The target is the DUF3006 domain-containing protein from Alkalicoccobacillus.

Target sequence: MKKAVLDRFEDHDLAVLLIGENEKEYNVSRSILPKEVKEGSHLFVKLENDIVHSVTLDEEATKATENRIHNKMDKLREMKKMKRRSK

Starting binder, the first baseline: SKAIQKLAKKLDKALEKLFKEKGKPSFKDVANAVIKLVKDNMEVFKEKNGEAQFLQVLRNRIKSLALKKLKKAVSSKEIKELKKRIFDIVESQ

Modelled complex:
Amino acid sequence: MKKAVLDRFEDHDLAVLLIGENEKEYNVSRSILPKEVKEGSHLFVKLENDIVHSVTLDEEATKATENRIHNKMDKLREMKKMKRRSK
Amino acid sequence: SKAIQKLAKKLDKALEKLFKEKGKPSFKDVANAVIKLVKDNMEVFKEKNGEAQFLQVLRNRIKSLALKKLKKAVSSKEIKELKKRIFDIVESQ
């Protein structure tokens, strides 16, 4: 229902999500998170009365972010390779 | 779930009673009321996400209280100590 990002894991089986445009912090138990999540994963959350009730992985947004980072790293490697040859 | 909403309402009522009785309670008074509530409502904490949901409810209520209603400003140490007391109770079950 709302978009979120997994910010960090904490002690006591807790995790912190950043939800919405304001990136407000919300507590969830690790036990309700999808198994494949990691810090930086994009999520869909059901939020009622300022409490998180369910979480699902936004696989498309997560993969899109990973592809963007990968493409930036490839461009950096290509730029470094060209600099070395010119010198 | 409906269980966390009922517990949140019980928390609100307990805090209202405390403020009516003491006017400007200390955070220690608030913490003791919260701990009693946790002990009396352990069934909520058996649910997968119950502890995290209650901590969210508590965080929201402490923010509301810290503005103007307590005898002294609440320190992060006091909040950490209350959370530790809750963790100890919940995890000992």
């Amino acid at each position: 229902m709302k978009k979120a990002v997994l910010d960090r894991f904490e002690d006591h089986d807790l995790a912190v999500l950043l939800i919405g445009e304001n990136e407000k912090e919300y507590n969830v138990s690790r036990s309700i998170l999808p198994k494949e999540v990691k810090e930086g994963s994009h999520l869909f959350v059901k939020l009622e009365n300022d409490i998180v009730h369910s979480v699902t992985l936004d696989e498309e947004a997560t993969k899109a972010t990973e592809n963007r980072i990968h493409n930036k790293m490839d461009k950096l490697r290509e730029m470094k390779k060209m600099k070395r040859r010119s010198k | 779930s409906k269980a966390i909403q009922k517990l949140a309402k019980k928390l609100d009522k307990a805090l209202e009673k405390l403020f009516k009785e003491k006017g400007k309670p200390s955070f220690k008074d608030v913490a003791n009321a919260v701990i009693k509530l946790v002990k009396d409502n352990m069934e909520v904490f058996k649910e997968k996400n119950g502890e995290a949901q209650f901590l969210q409810v508590l965080r929201n209520r402490i923010k509301s209280l810290a503005l103007k209603k307590l005898k002294k400003a609440v320190s992060s140490k006091e909040i950490k100590e209350l959370k530790k007391r809750i963790f100890d109770i919940v995890e000992s079950q």

All structures here are computed models, and the direction of every binding change is likewise a computational prediction that no measurement has confirmed.

The first variant combines Q5N + L55V + R59Y. The predicted interaction made by the Q5N + L55V + R59Y variant loses a great deal of strength against the baseline, which stays in place. Arg59, on binder helix 3, forms a salt bridge with target Glu25 in the baseline. Gln5 on helix 1 only grazes target Glu48 and Asn49, and Leu55 on helix 3 only grazes Leu14 and Asn27. The variant's model is too uncertain to supply new contacts. Tyrosine carries no positive charge to pair with Glu25, which may contribute, but the three mutations are not separated.

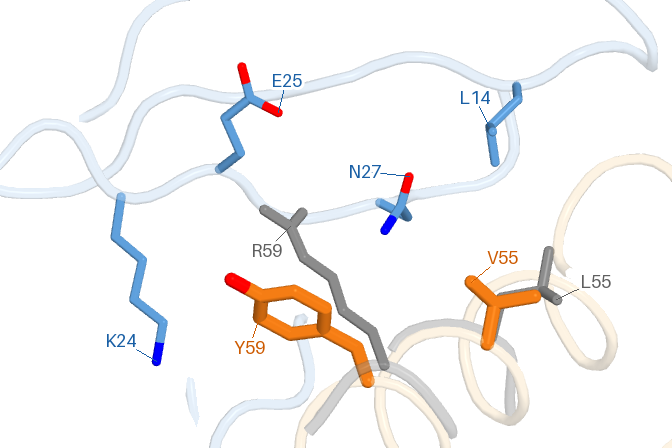
Close-up of R59Y and L55V, with the old side chains in gray, the new ones in orange and target residues Leu14, Lys24, Glu25 and Asn27 in blue. Only one of the repeated predictions is pictured each time, with dashes for its possible hydrogen bonds; the discussion ignores those that don't recur across predictions.

The next variant carries I4L + Q53E + E91K. Against the target, the I4L + Q53E + E91K form is predicted to perform far worse than the baseline, which is retained. Gln53 on helix 3 packs against target Ile51 and its side chain hydrogen-bonds to the backbone of Val52. Glu91 on helix 4 packs against His12 and hydrogen-bonds to it, while Ile4 on helix 1 makes only slight contact with Ile51. No reliable pose shows what replaces these contacts. One possible factor is the negative charge that Q53E places beside nonpolar Ile51, though the result belongs to all three mutations.

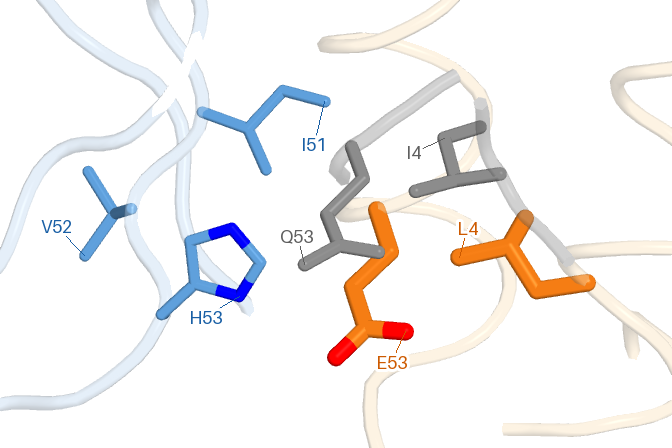
Close-up of Q53E and I4L with target residues Ile51, Val52 and His53.

F87L is tested alone. Relative to the baseline, predicted binding deteriorates, and the baseline is unchanged. Phe87 sits on helix 4 and packs against target His12 and Leu14; Leu87 packs against the same pair. Elsewhere, binder Asn49 gains packing on Ser29, and the backbone of Lys48 loses a hydrogen bond to Ser31. Leucine is nonpolar like phenylalanine but lacks its aromatic ring, so a less favorable contact with His12 is a plausible reason.

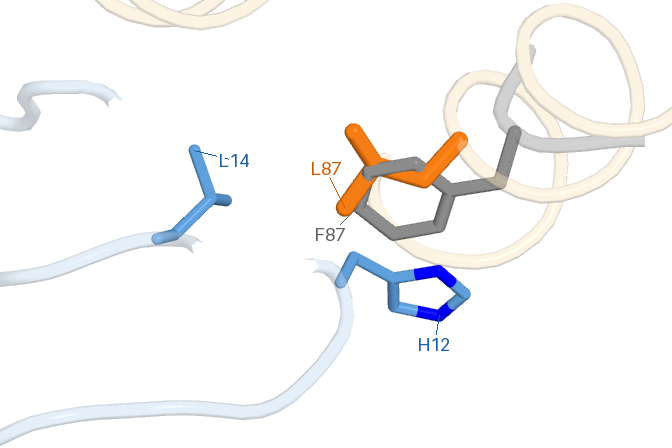
Close-up of F87L with target residues His12 and Leu14.

The following variant joins S1Q + N49R + E51A. The computed interaction made by this variant is much weaker than that of the baseline, which remains the reference. Asn49, in the loop before helix 3, uses its side chain to hydrogen-bond to the backbones of target Ser29 and Val52, and it also packs on Ile32. Ser1, at the start of the chain, offers a backbone hydrogen bond to His53, and Glu51 on helix 3 touches His12 only lightly. The new model is not dependable enough to show the replacements. Arginine is larger than asparagine and charged, so N49R may disturb a compact polar contact, but its share of the loss is unknown.

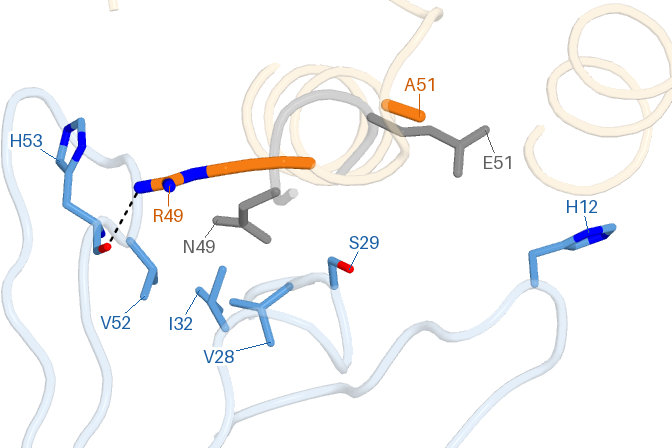
Close-up of N49R and E51A with target residues His12, Val28, Ser29, Ile32, Val52 and His53.

E91H is another single mutation. Against the target, the E91H form is expected to perform far worse than the baseline, so Glu91 is kept. Glu91, on helix 4, both packs on target His12 and hydrogen-bonds to it. The model of the variant is too unsettled to say what His91 does. The change removes a negative charge next to His12 and sets one histidine near another, which may suit this spot poorly.

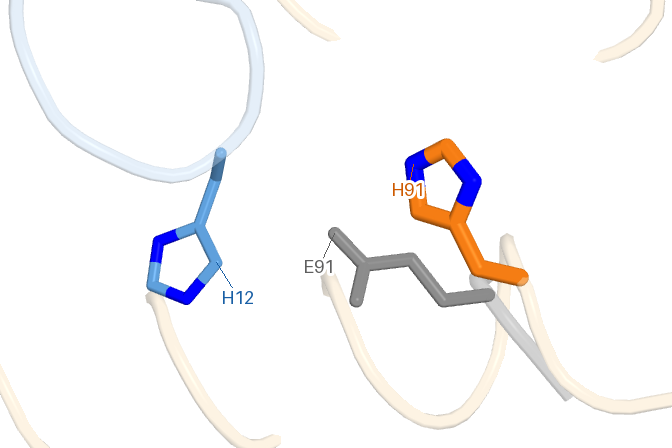
Close-up of E91H with target residue His12.

Q5N + F87M + E91K come together in the next variant. Relative to the baseline, predicted binding improves, and this variant becomes the new baseline. On helix 4, Met87 packs on target His12 and Leu14 as Phe87 did, and Lys91 still packs on His12 but without the hydrogen bond Glu91 made. Asn5, on helix 1, has no steady target contact. Binder Leu55 now packs on Leu14, and the Gln56 side chain hydrogen-bonds to the backbone of Glu25, while Gln53 loses its hydrogen bond to the backbone of Val52. Asn49 and Lys48 shift just as they do with F87L, so those shifts do not account for the gain. Methionine's flexible nonpolar side chain may suit the His12 and Leu14 surface, but the benefit cannot be assigned to any one of the three mutations.

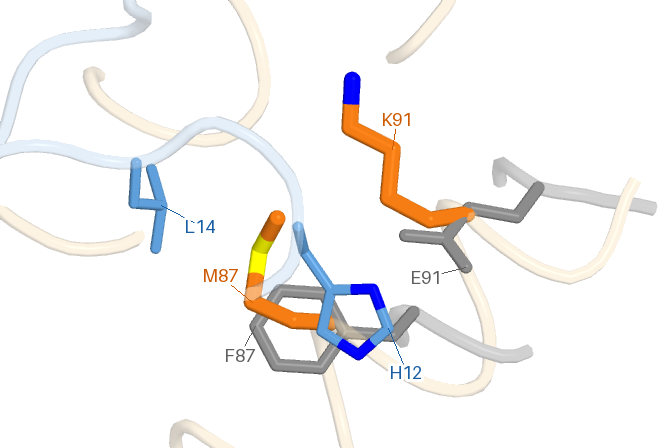
Close-up of F87M and E91K with target residues His12 and Leu14.

K48R + N60S + M87L are introduced into this new baseline. The interaction made by the triple variant is predicted to lose much of its strength, and the baseline carries on. Arg48, in the loop before helix 3, packs on target Ser31 and Ile32 as Lys48 does, and Leu87 keeps the contacts of Met87 with His12 and Leu14. Asn60 on helix 3 hydrogen-bonds to Asp50, whereas Ser60 has no steady contact. Leu55 also releases Leu14, and Gln56 loses its hydrogen bond to the Asn27 side chain, although Gln53 regains one to the backbone of Val52. Serine's shorter side chain may fail to reach Asp50, a possible but unisolated cause.

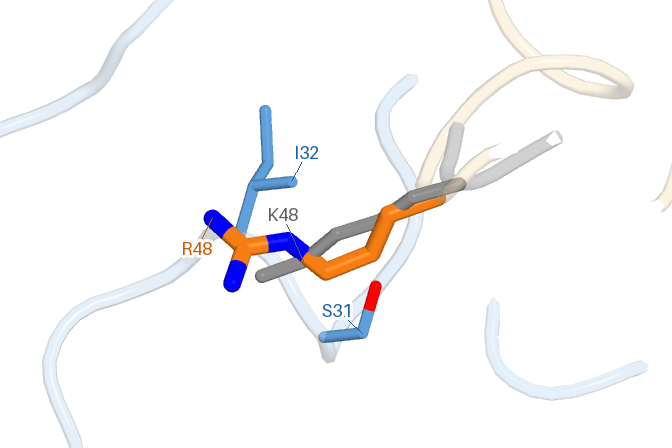
Close-up of K48R with target residues Ser31 and Ile32.

K83F stands alone. Against the target, the K83F form is predicted to perform far worse than the baseline, and Lys83 is retained. From helix 4, Lys83 forms a salt bridge with target Glu10 and a hydrogen bond with Asn27; Phe83 merely brushes Asn27. Arg59 picks up a hydrogen bond to Asn27, but Leu55 loses its packing on Leu14, and Gln56 loses its hydrogen bonds to Asn27's side chain and Glu25's backbone. An uncharged aromatic ring cannot replace the salt bridge to Glu10, which probably explains much of the loss.

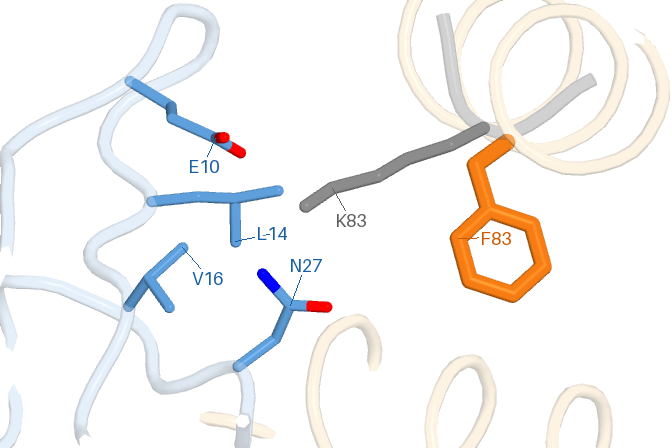
Close-up of K83F with target residues Glu10, Leu14, Val16 and Asn27.

E51R is also a single mutation. Relative to the baseline, predicted binding deteriorates sharply, and Glu51 stays. This residue lies on helix 3, where it makes only marginal contact with target Leu14 and Ser29. The pose of the arginine variant is not reliable. The mutation reverses the charge and lengthens the side chain, but the baseline contacts are too weak to explain so large an effect.

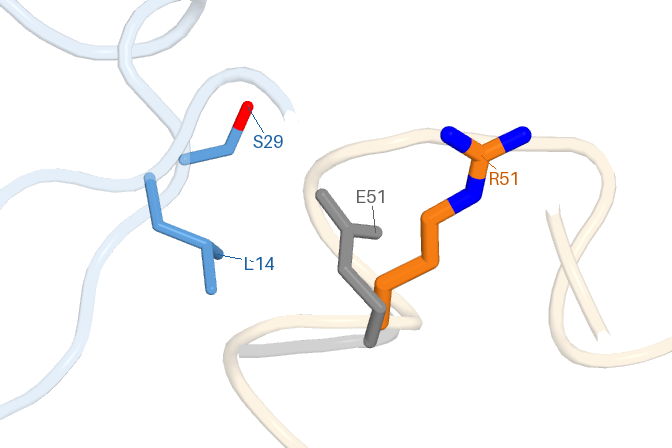
Close-up of E51R with target residues Leu14 and Ser29.

The next variant brings together K39V + A52D + M87F. Its modelled interaction is far weaker than that of the baseline, which is not replaced. Ala52 on helix 3 packs closely on target Asn27 and Val28, and Met87 on helix 4 packs on His12 and Leu14. Lys39 on helix 2 has no steady target contact. The variant has no trustworthy pose from which to read new contacts. Aspartate is larger than alanine and charged, a poor match for packing against Val28, so A52D is a reasonable suspect but not a proven one.

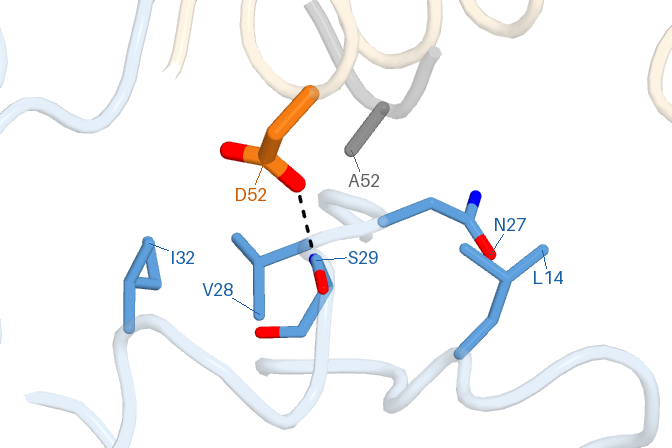
Close-up of A52D with target residues Leu14, Asn27, Val28, Ser29 and Ile32.

Q53N + Q56I + D88Q are tried together. Against the target, this form is computed to perform far worse than the baseline, which is kept. Gln56, on helix 3, packs on Tyr26 and hydrogen-bonds to the backbones of Glu25 and Asn27 as well as the Asn27 side chain. Gln53, on the same helix, packs on Ile51, and Asp88 on helix 4 hydrogen-bonds to His12. The replacements cannot be placed with confidence. Isoleucine's side chain cannot form hydrogen bonds, so Q56I would give up that polar network; the other two mutations may also contribute.

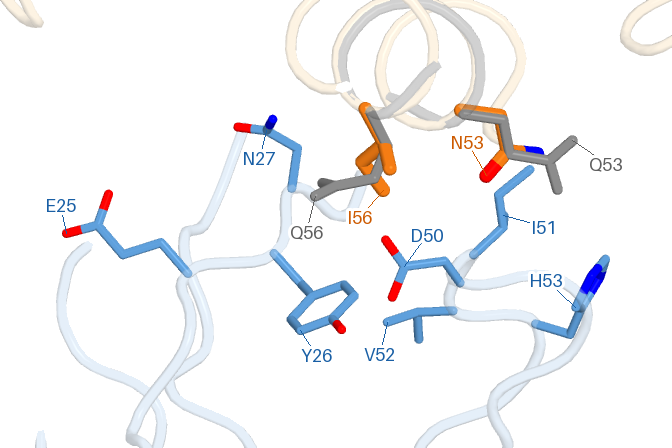
Close-up of Q56I and Q53N, with the variant laid onto the earlier design's pose, and target residues Glu25, Tyr26, Asn27, Asp50, Ile51, Val52 and His53.

Q56N tests a different side chain at the same helix 3 position. Relative to the baseline, predicted binding improves, and the variant takes over as the baseline. Asn56 continues to pack on target Tyr26 and to hydrogen-bond to both the backbone and side chain of Asn27. It adds packing on Asn27 but gives up the hydrogen bond to the Glu25 backbone. Lys83 also comes close to the like-charged Arg8. Asparagine keeps the amide group of glutamine on a shorter side chain, which may fit more closely against Asn27.

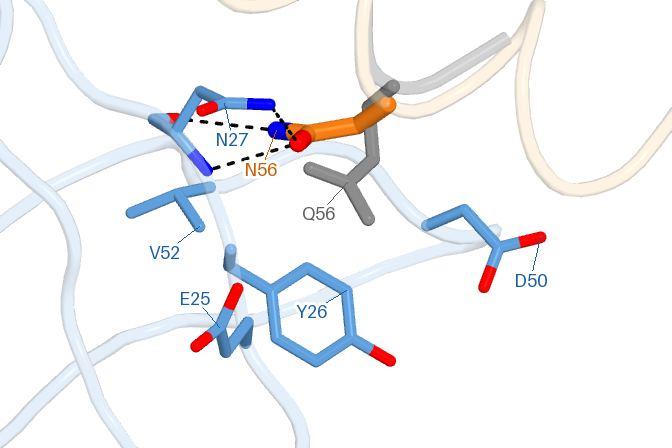
Close-up of Q56N with target residues Glu25, Tyr26, Asn27, Asp50 and Val52.

N56Q + M87F + K91E returns three positions to their starting residues. The predicted interaction made by this variant loses much strength against the baseline, which holds. Gln56 keeps the hydrogen bonds to Asn27 and the packing on Tyr26 but no longer packs on Asn27. On helix 4, Phe87 still covers target His12 and Leu14, and Glu91 regains a hydrogen bond to His12. Gln53 also regains its hydrogen bond to the backbone of Val52, while Asn49 loses packing on Ser29 and Leu55 loses packing on Asn27. The reduced packing around Asn27 and Ser29 may outweigh the added hydrogen bonds, but the mutations cannot be ranked against one another.

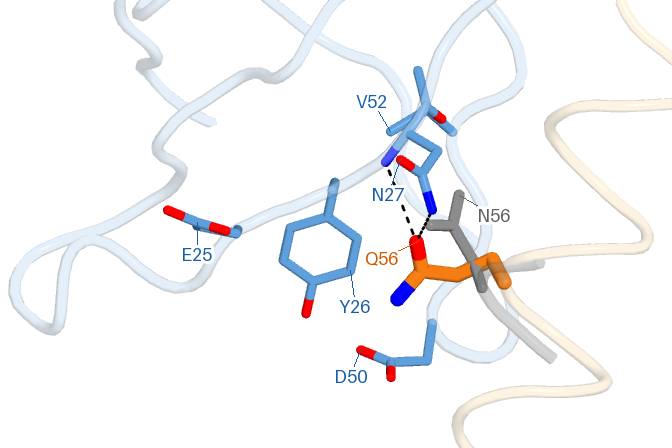
Close-up of N56Q with target residues Glu25, Tyr26, Asn27, Asp50 and Val52.

N56Q + M87F + K91Q differs from the preceding variant only at position 91. Against the target, this form too is predicted to perform far worse than the baseline, which is again retained. Gln56 and Phe87 make the same contacts as before, and packing is again lost between Asn49 and Ser29 and between Leu55 and Asn27. Gln91, on helix 4, has no steady contact, whereas Lys91 packs on target His12. Ile4 gains packing on Ile51. The loss of the His12 contact at position 91 may add to the weakening, but it is not isolated.

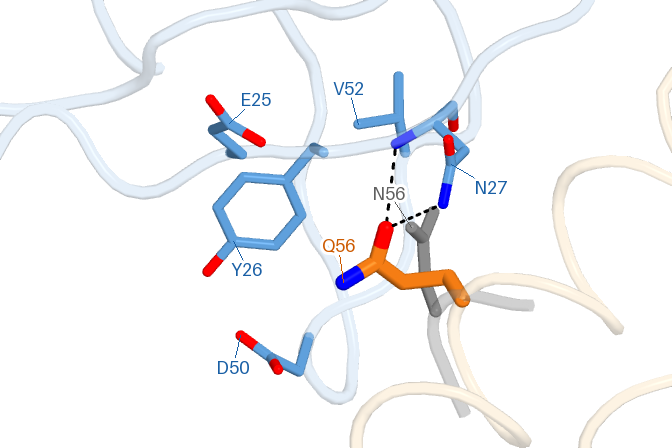
Close-up of N56Q with target residues Glu25, Tyr26, Asn27, Asp50 and Val52.

S1D + K48M + K91S form the next variant. Relative to the baseline, predicted binding deteriorates markedly, and the baseline is maintained. Met48, in the loop before helix 3, packs on target Ser31 and Ile32 just as Lys48 does. Ser91, on helix 4, packs on His12 and adds a hydrogen bond, and Asp1 at the chain start gains a hydrogen bond to His53 where Ser1 only skims Ile51. These contacts do not explain the loss. Two positive charges disappear and a negative one is added, a shift that may matter beyond the direct contacts.

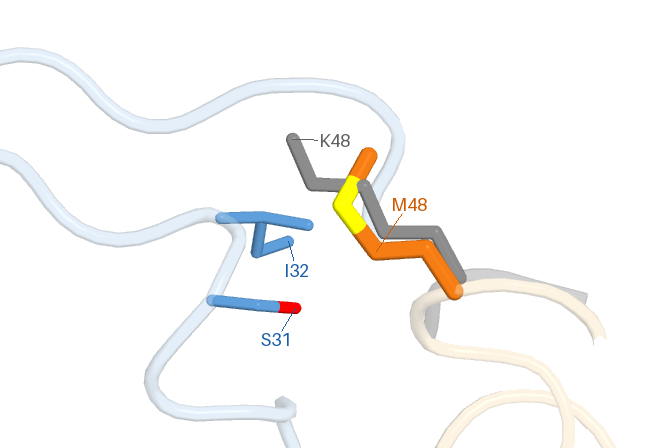
Close-up of K48M with target residues Ser31 and Ile32.

E51S returns to helix 3 as a single mutation. The interaction made by the E51S variant is predicted to be weaker than that of the baseline, which keeps Glu51. Glu51 has only a faint contact with target Ser29, and Ser51 has no steady one. Nearby, Arg59 exchanges its hydrogen bond to the Glu25 backbone for a salt bridge with Glu25. That exchange gives no clear reason for the loss; the missing negative charge at position 51 may be involved, but no target contact demonstrates it.

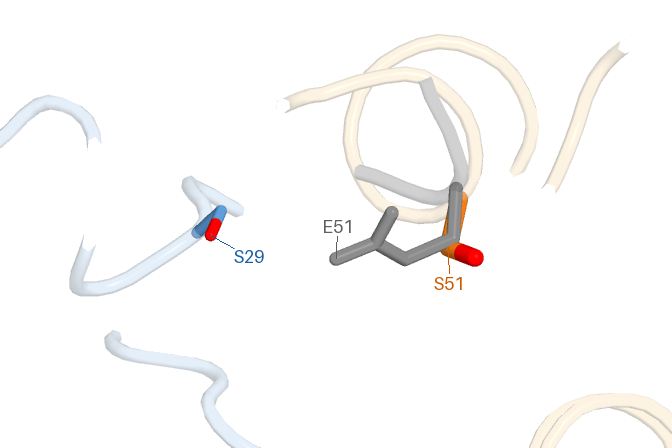
Close-up of E51S with target residue Ser29.

M87T is likewise tested alone. Against the target, the M87T form is predicted to perform worse than the baseline, so Met87 remains. From helix 4, Met87 packs on both His12 and Leu14, whereas Thr87 packs only on His12. Asp88 also loses its hydrogen bond to His12. Threonine is smaller and more polar than methionine, which plausibly accounts for the lost contact with nonpolar Leu14.

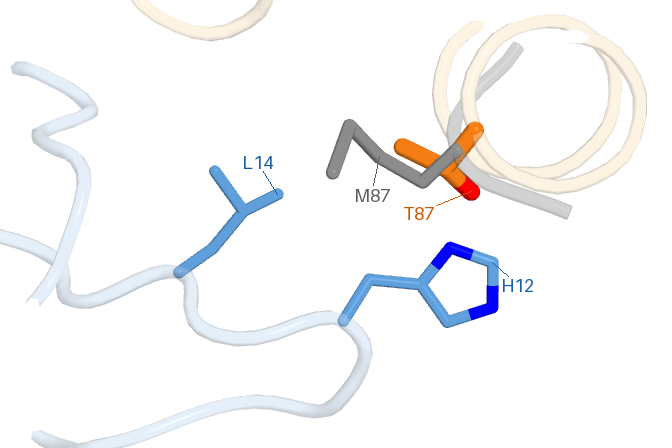
Close-up of M87T with target residues His12 and Leu14.

The best design overall is the Q56N variant, which carries Q5N + Q56N + F87M + E91K relative to the starting binder. Its binding is predicted to be far stronger than the starting binder's, and its modelled interface is confident.

Final binder sequence: SKAINKLAKKLDKALEKLFKEKGKPSFKDVANAVIKLVKDNMEVFKEKNGEAQFLNVLRNRIKSLALKKLKKAVSSKEIKELKKRIMDIVKSQ

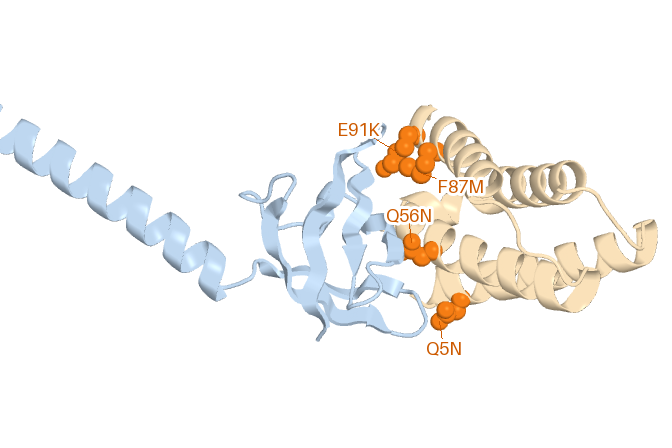
The whole final complex, with the target in pale blue, the binder in pale orange and the side chains that differ from the start shown as orange spheres.

The predictions favor a binder that covers the target's strand residues from Glu25 to Ser29 with helix 3 and the loop before it, while helix 4 reaches Glu10, His12 and Leu14. Position 56 calls for a compact amide: asparagine is predicted to beat glutamine when tested alone, and it contacts both Tyr26 and Asn27. Isoleucine there appears only in a failed combination, so its unsuitability is likely rather than shown. Position 83 needs a positive charge for Glu10, and the single change to phenylalanine is strongly disfavored.

Position 87 wants a nonpolar side chain that spans His12 and Leu14. Methionine is the favored choice, although its advantage over phenylalanine is seen only in combinations. Leucine is predicted to be worse than phenylalanine, and threonine worse than methionine. At position 91, lysine belongs to the favored design, but its own effect is unresolved; histidine is strongly disfavored in place of the original glutamate. Glutamate at position 51 is worth keeping, since serine and especially arginine are predicted to weaken binding, even though its contacts do not reveal why.

The remaining advice is more tentative, because these positions change only alongside others. It is prudent to keep the small alanine at 52 against Asn27 and Val28, Asn49 for the backbones of Ser29 and Val52, Gln53 beside Ile51, Arg59 near Glu25, and Asn60 for Asp50. Lys48 is also best left alone, though arginine and methionine preserve its contacts in the models. Above all, the predictions advise against putting charge into close packing or giving up the polar partners of Glu10 and Asn27, and they show that keeping a contact does not by itself preserve predicted strength.